The target is a bacterial DUF1667 domain-containing protein: MEDGNVIIKGEVCKRGKEYLKQEFLEPKRILTSTVVVEQSRSKRLPVRTRTGIPKREIFRAMDELSKVKVQPPIKIGDVIIPNFLGTGVDLLASDDIRD

The starting binder is a nanobody, numbered sequentially along its chain: QVQLQESGGGLVAAGGSLRLSCAASGNTYSIKRVGWYRQAPGKERELVASIKNTGTTYYADSVKGRFTISRDNAKNTVYLAMASLKPEDTAVYYCAADTWYRVGRRPPRESDYDYWGQGTQVTVSS

Predicted complex (target, then binder):
């Protein structure tokens, strides 16, 4: 009989590692977009995610951003929406907007 | 796109209670905040209470401790429970919906609300 404890542990650890690798290899992209600035028909604030978010979230993210208004003042780097779409990633201002 | 209908108004004696309902239909997923406004004869319309989709509530000082706003998401309905009613609470009560996620600091404005109900009369007799 092969040592089932060693083989079983090895098989579980190896499969666990590959499963985790697959989850970490999920495609991610930094989202860049714009949001509406209050009291302006033409001015929009550029925004970006701090880091990549899952590629599958991009269309939903763009739809949600179409419903966001920001009110000045805003400074570059400000968190516009924390934990955007529950991804654990913040949405940030990419530019300043003064009063 | 969003329709709002108030109900539950009527005549009540001072010290009494009423519960107003604001039923929403149409694109209800877009609603980020519901507010209750009231307008007494000869006065400007004023915010009474509001509730965000996150559960955060606001009350005007004149109604704090007497009025309670709540939401039933399954029924797409917002309630305003009014207790210890006074003659000065007599007004037409309107519900209103804001469909924007707003970031930044400024006081809420009546113009923030794009959708309005028809209103329900509340009359408090002395």
């Amino acid at each position: 009989m092969e040592d089932g404890n060693v083989i079983i542990k090895g098989e579980v650890c190896k499969r666990g590692k590959e499963y985790l690798k697959q989850e970490f290899l999920e495609p991610k992209r930094i989202l860049t977009s714009t949001v509406v600035v209050e009291q302006s028909r033409s001015k929009r604030l550029p925004v970006r995610t701090r880091t990549g978010i899952p590629k599958r979230e991009i269309f939903r993210a763009m739809d949600e951003l179409s419903k966001v208004k920001v009110q000045p003042p805003i400074k570059i780097g400000d968190v516009i929406i924390p934990n955007f779409l529950g991804t654990g990633v913040d949405l940030l201002a990419s530019d300043d907007i003064r009063d | 796109q969003v329709q709002l209908q108030e109900s539950g108004g009527g005549l009540v004696a001072a010290g009494g209670s009423l519960r107003l309902s604001c039923a929403a239909s149409g694109n209800t997923y877009s609603i980020k905040r519901v507010g209750w406004y009231r307008q007494a004869p000869g006065k400007e319309r004023e915010l009474v209470a509001s509730i965000k989709n996150t559960g955060t509530t606001y009350y005007a000082d004149s109604v704090k401790g007497r009025f309670t706003i709540s939401r039933d998401n399954a029924k797409n309905t917002v309630y305003l429970a009014m207790a210890s009613l006074k003659p000065e609470d007599t007004a037409v009560y309107y519900c209103a919906a804001d469909t924007w996620y707003r970031v930044g600091r400024r006081p809420p404005r009546e113009s923030d609300y794009d959708y309005w109900g028809q209103g329900t009369q509340v009359t408090v007799s002395s």

Every structure, gain and loss described here is a computational estimate, not a measurement.

The first candidate is Y101F. In the binder's CDR3 loop, Tyr101 hydrogen-bonds backbone to backbone with target Lys67 and Lys69 and rests against Val68 and Ile81. Does it bind less well than the starting design? Yes, less well by prediction. No reliable placement emerges, and the contacts do not explain why losing the hydroxyl matters.

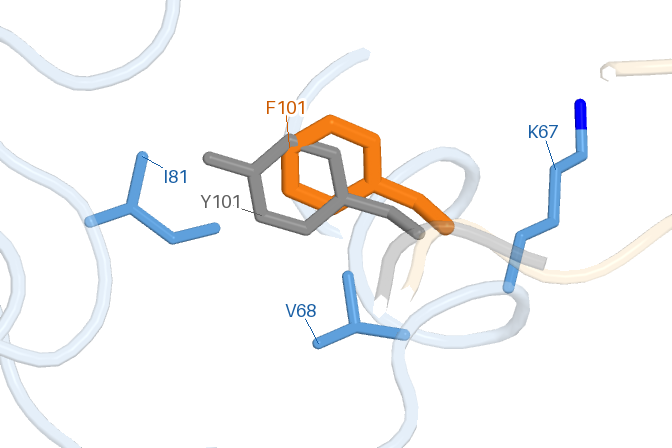
Y101F beside target Lys67, Val68 and Ile81, with the old side chain gray, the new orange and target residues blue. Here and below, any dashes link polar atoms that lie close in one sampled model; the text follows the consensus of the predictions, so the two can differ.

G104S alters a CDR3 glycine that grazes target Gln71. Would it outcompete the working design, still the starting sequence? No, it is predicted to lose. Its position on the target is uncertain; perhaps the loop needs glycine's flexibility.

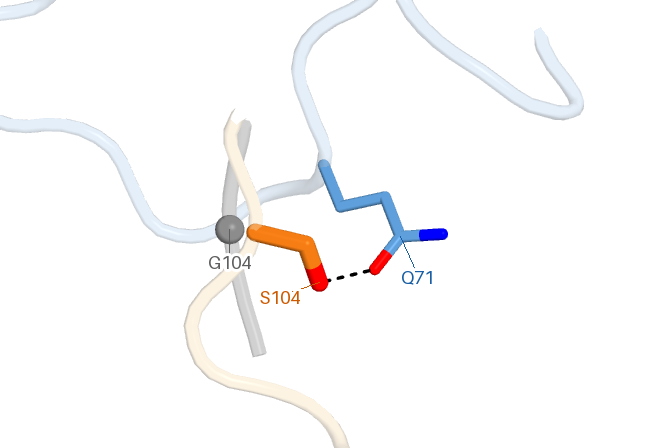
G104S beside target Gln71.

V103A replaces a CDR3 valine that pairs its backbone with target Lys69 and Gln71 and nestles against Val70 and Ile80. Does this favor or disfavor binding? It strongly disfavors predicted binding. No dependable complex forms, possibly because alanine covers too little of that hydrophobic patch.

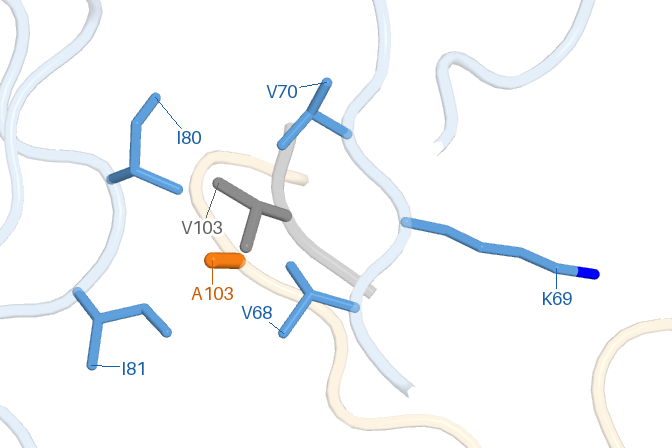
V103A among target Val68, Lys69, Val70, Ile80 and Ile81.

V103I lengthens the same valine, next to target Val70 and Ile80, by one carbon. True or false: it makes a weaker binder? True, far weaker in the model. The placement is again unreliable, which suggests that shape matters here as well as hydrophobicity.

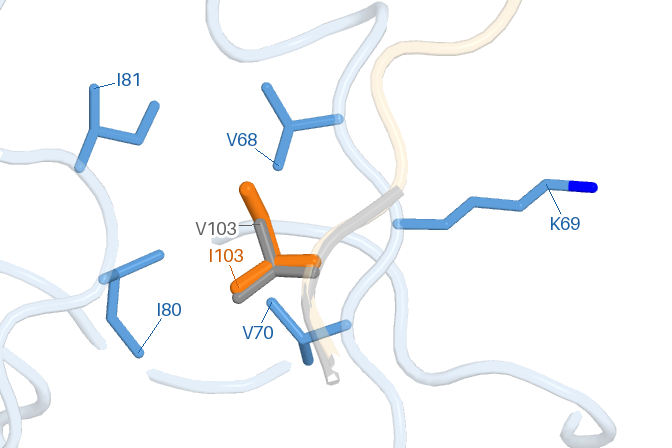
V103I among target Val68, Lys69, Val70, Ile80 and Ile81.

T99I/R102Y/R109K changes CDR3 in three places. Thr99 and Arg109 brush target Lys67 and Gln39 respectively, while Arg102 forms a salt bridge with target Glu38 but lies near the like-charged Lys69. Might it bind more poorly? Yes, much poorer binding is expected. There is no trustworthy complex, and no single change can be blamed.

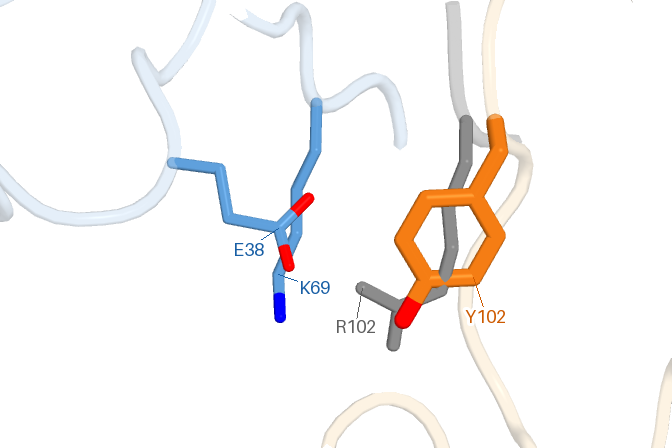
R102Y beside target Glu38 and Lys69.

W100D/Y101H replaces neighboring CDR3 aromatics. Trp100 lies across target Val36, Lys67, Val68 and Lys69, and Tyr101 pairs with the target's backbone. Does it bind less well? Yes, far less well by prediction. It finds no convincing placement; smaller, more polar side chains probably suit this partly nonpolar surface badly.

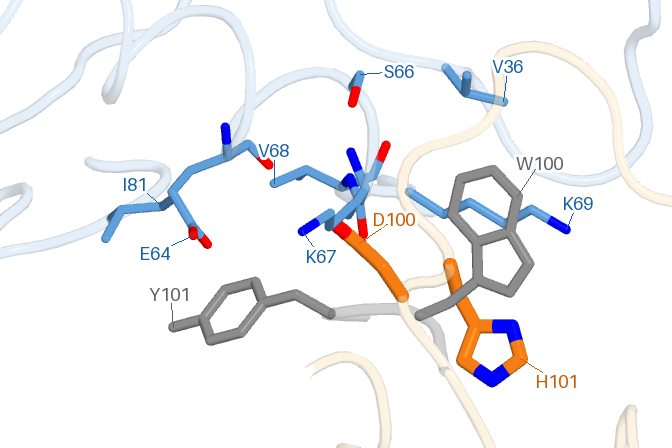
W100D/Y101H laid onto the earlier design's pose, near target Val36, Lys67, Val68, Lys69 and Ile81.

R102H replaces the arginine that sits between target Glu38 and Lys69. Would it outcompete the working design? Yes, it plausibly would, according to the model, and it becomes the working design. His102 gives up the salt bridge and leans on Lys69, while binder Thr99 gains a hydrogen bond to target Lys67. Relief of charge repulsion may help in this setting.

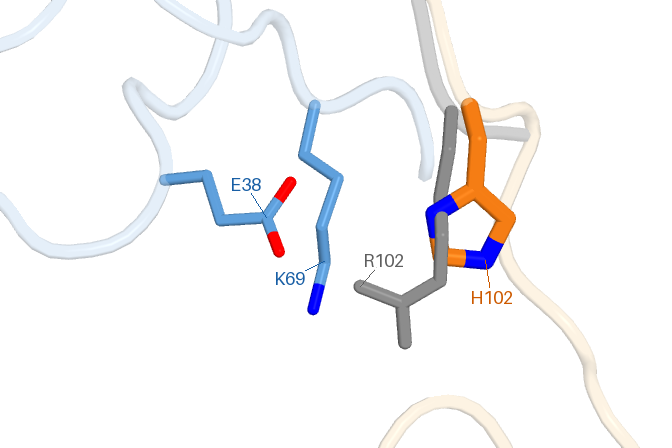
R102H beside target Glu38 and Lys69.

Y29F/G104A changes Tyr29 in CDR1, which has no steady target contact, and the glycine near target Gln71. Is binding favored or disfavored? It is predicted to be strongly disfavored. The binder cannot be placed reliably. As with serine, a side chain at 104 may hinder the loop, though this pair does not isolate that effect.

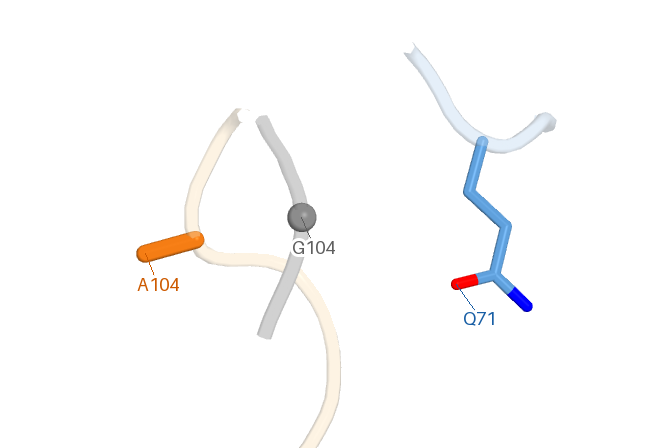
G104A beside target Gln71.

Y29F/Y101F/R105K combines changes at Tyr29 and CDR3 Arg105, neither in steady contact, with one at Tyr101, which touches target Lys67, Val68, Lys69 and Ile81. True or false: the binder weakens? False, it is predicted to strengthen, and all three changes are kept. Phe101 retains tyrosine's contacts, and binder Lys105 and Arg106 gain backbone hydrogen bonds to target Gln71. Y101F lost on its own earlier, so context seems to matter, and credit stays with the group.

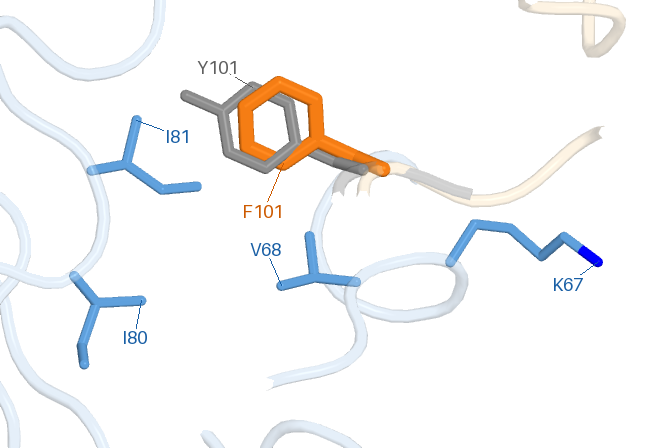
Y101F beside target Lys67, Val68, Ile80 and Ile81.

R106F replaces a CDR3 arginine that bridges to target Glu38 and both touches and hydrogen-bonds to Gln71. Might binding be poorer? Yes, it is expected to be much poorer. Phe106 keeps the Gln71 contacts but cannot pair with Glu38. Binder Arg109 also loses a salt bridge to Glu38, and binder Thr99 and Asp114 release target Lys67, so the loop's polar network seems to loosen.

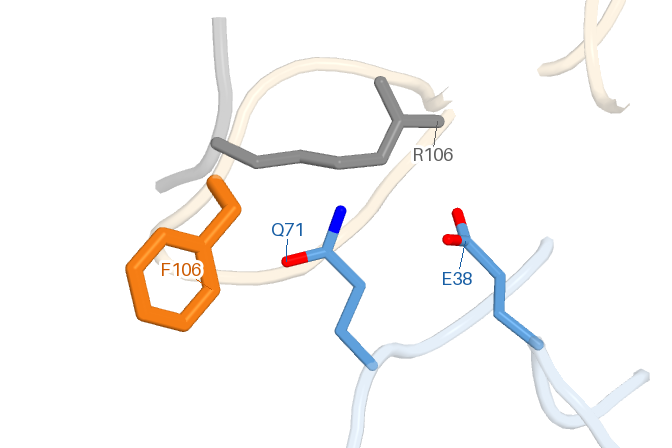
R106F beside target Glu38 and Gln71.

K52Y/W100T/F101Y changes CDR2 Lys52, which makes no lasting contact, and the aromatic pair lying along target Lys67 to Lys69. Does it bind less well? Yes, far less well in the prediction. No credible complex appears. Losing tryptophan's broad ring is a likely cause, though not an isolated one.

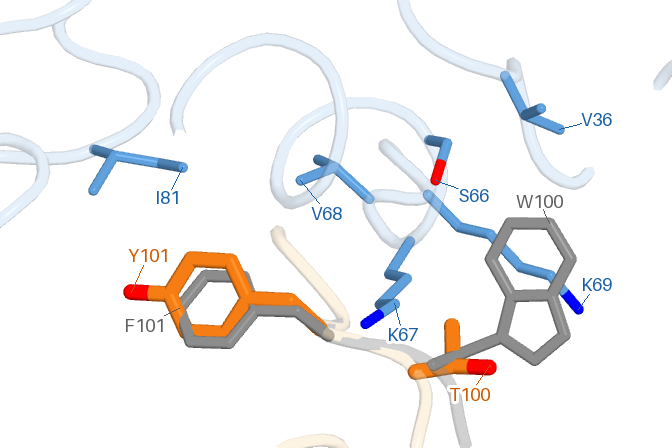
W100T and F101Y near target Val36, Lys67, Val68, Lys69 and Ile81.

W100Y/V103F/R106S alters the binder's contacts with target Val36 and Lys67 to Lys69, with Val70 and Ile80, and with Glu38 and Gln71, respectively. Would it outcompete the working design? No, it would plausibly lose, by the model's estimate. Phe103 preserves valine's contacts, but Tyr100 misses Val36 and Val68, and Ser106 holds only Gln71. A new salt bridge from binder Lys32 to target Glu64 apparently cannot offset these and other losses.

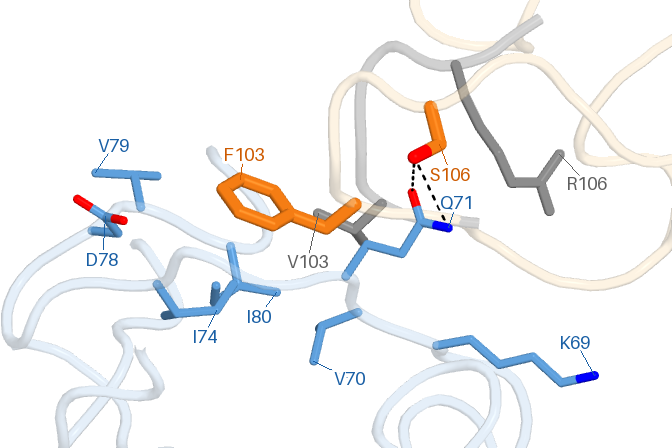
V103F and R106S near target Lys69, Val70, Gln71 and Ile80.

R106K keeps the charge of the arginine that pairs with target Glu38. Does it favor or disfavor binding? It disfavors computed binding. Lys106 holds Gln71 but forms no salt bridge; binder His102 hydrogen-bonds to Glu38 instead, and binder Asp114 loses target Lys67. Arginine's reach and broad charged tip probably matter.

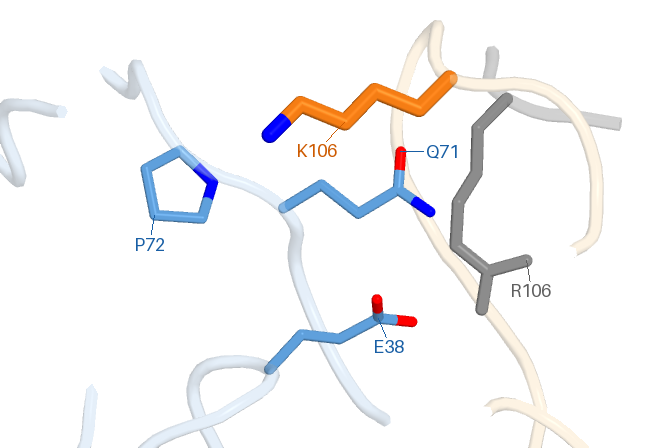
R106K beside target Glu38, Gln71 and Pro72.

W100S changes only the tryptophan spanning target Val36 and Lys67 to Lys69. True or false: binding weakens? True, and the predicted drop is large. No stable placement is found, which supports a need for a big ring over the valines and the lysines' nonpolar stems.

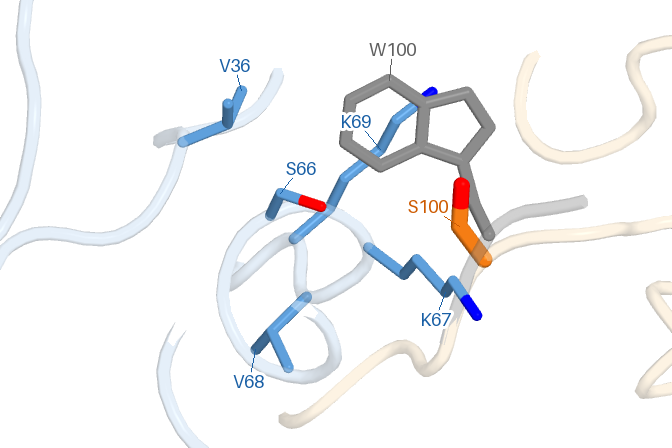
W100S near target Val36, Ser66, Lys67, Val68 and Lys69.

F101Y/H102Y/R106G changes the ring against target Val68 and Ile81, the histidine now just grazing target Lys69, and the arginine paired with target Glu38. Might it bind more poorly? Yes, far poorer binding is expected. The complex is too uncertain to read, but the result fits the other losses seen without Arg106.

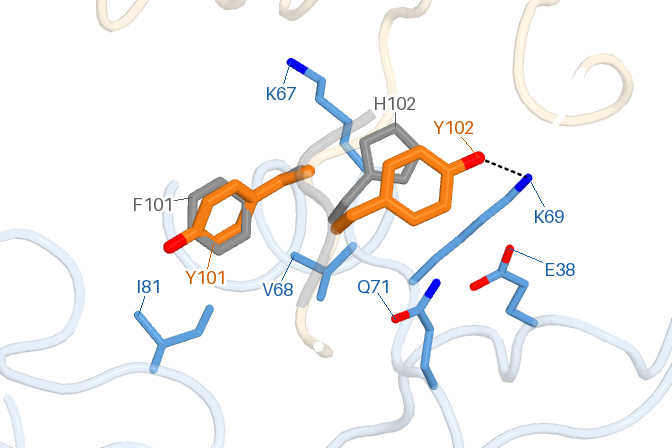
F101Y and H102Y near target Glu38, Lys67, Val68, Lys69 and Ile81.

K52Y/H102R changes the noncontacting Lys52 and restores arginine where histidine skims target Lys69. Does it bind less well? No, it is predicted to bind better, and both changes are carried forward. Arg102 regains Glu38, still close to Lys69, and binder Lys32 in CDR1 bridges to target Glu64 and lies against Lys67. Binder Thr99 and Asp114 lose their bonds to Lys67, and Phe101 leaves target Ile81. Tyr52 makes no steady contact, so any help from it is probably indirect; the best residue at 102 seems to depend on context.

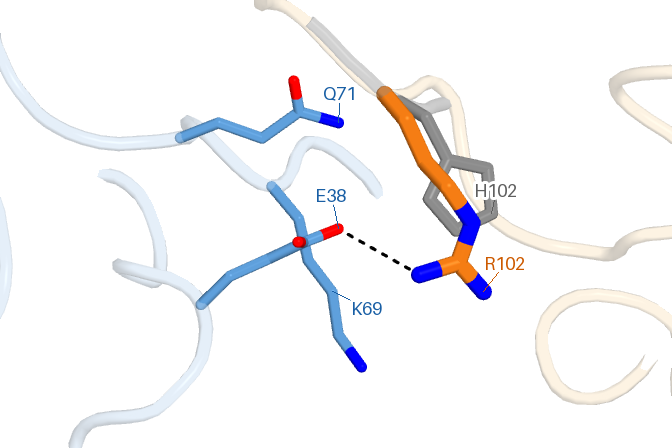
H102R beside target Glu38, Lys69 and Gln71.

F101I replaces a residue now held by backbone bonds to target Lys67 and Lys69. Would it outcompete the working design? No, it is predicted to lose heavily. Ile101 keeps those bonds and touches target Glu64, Lys67 and Val68, but binder Lys32 leaves Lys67, and binder Lys105 and Arg106 lose their backbone bonds to Gln71. The branched side chain may shift the loop.

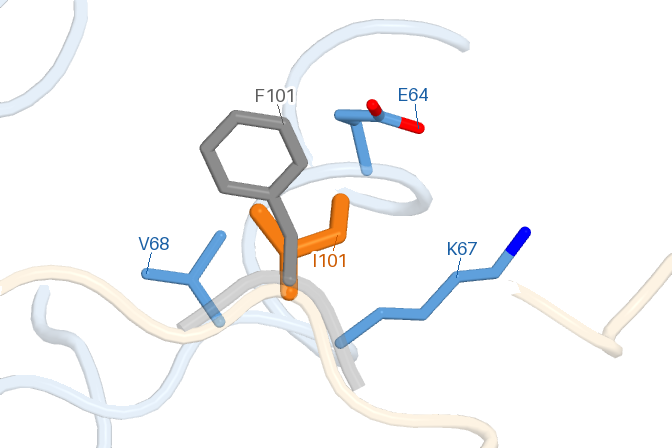
F101I beside target Glu64, Lys67 and Val68.

T99L/R102S/K105F replaces residues that respectively graze target Lys67, bridge to Glu38 and make a backbone bond to Gln71. Is binding favored or disfavored? The model strongly disfavors it. No reliable arrangement emerges. Removing two positive charges near Glu38 and Gln71 may contribute, but the effects cannot be separated.

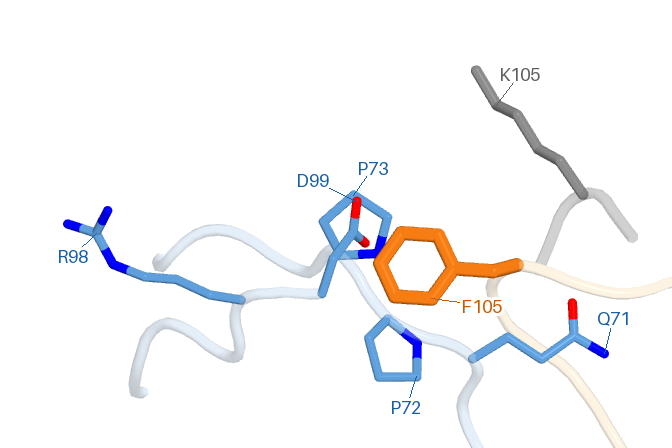
K105F laid onto the earlier design's pose, near target Gln71, Pro72 and Pro73.

F101K/K105P changes residues with backbone bonds to target Lys67 and Lys69, and to Gln71, respectively. True or false: the binder weakens? True, greatly so by prediction. Its placement is unresolved. Lys101 would bring positive charge near the target's lysines, and proline restricts the backbone; either could be responsible.

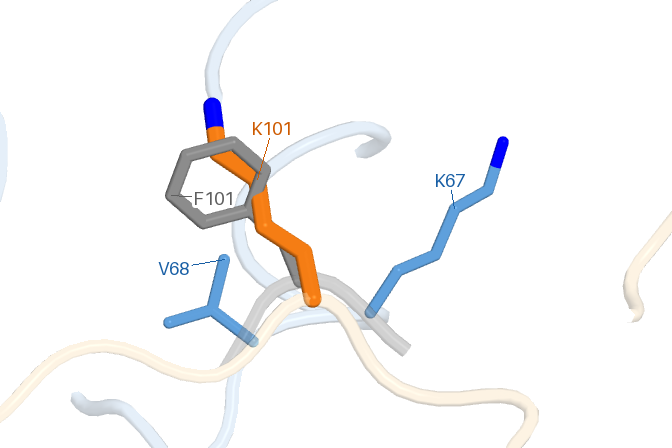
F101K beside target Lys67 and Val68.

The best design overall carries Y29F/K52Y/Y101F/R105K. It is predicted to bind far better than the start, with a confidently modelled interface: QVQLQESGGGLVAAGGSLRLSCAASGNTFSIKRVGWYRQAPGKERELVASIYNTGTTYYADSVKGRFTISRDNAKNTVYLAMASLKPEDTAVYYCAADTWFRVGKRPPRESDYDYWGQGTQVTVSS

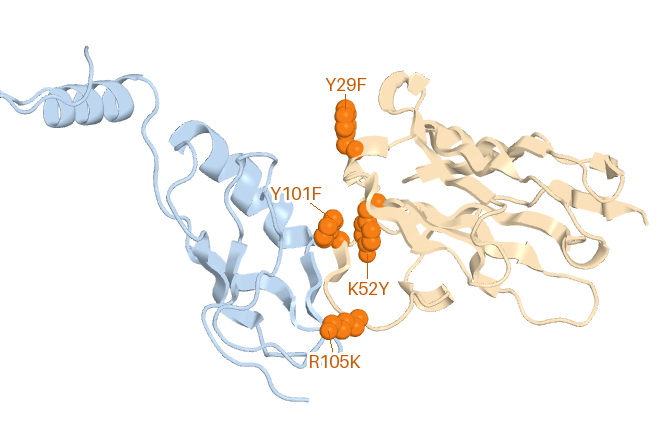
The final complex, with the target pale blue, the binder pale orange and side chains differing from the start as orange spheres.

The predictions favor a CDR3 that pairs its backbone with target Lys67, Lys69 and Gln71. Along this stretch they favor tryptophan at binder position 100 to cover target Val36 and Val68, phenylalanine or tyrosine at 101, valine at 103 against target Val70 and Ile80, and glycine at 104. Around it, they favor binder Arg106 for target Glu38, with arginine or histidine at 102 depending on context. Binder Lys32 meets target Glu64 and Lys105 meets Gln71 in the best design, though neither was tested alone.

They argue against shrinking Trp100, resizing Val103, adding a side chain at 104, putting isoleucine or lysine at 101, and replacing Arg106, even with lysine.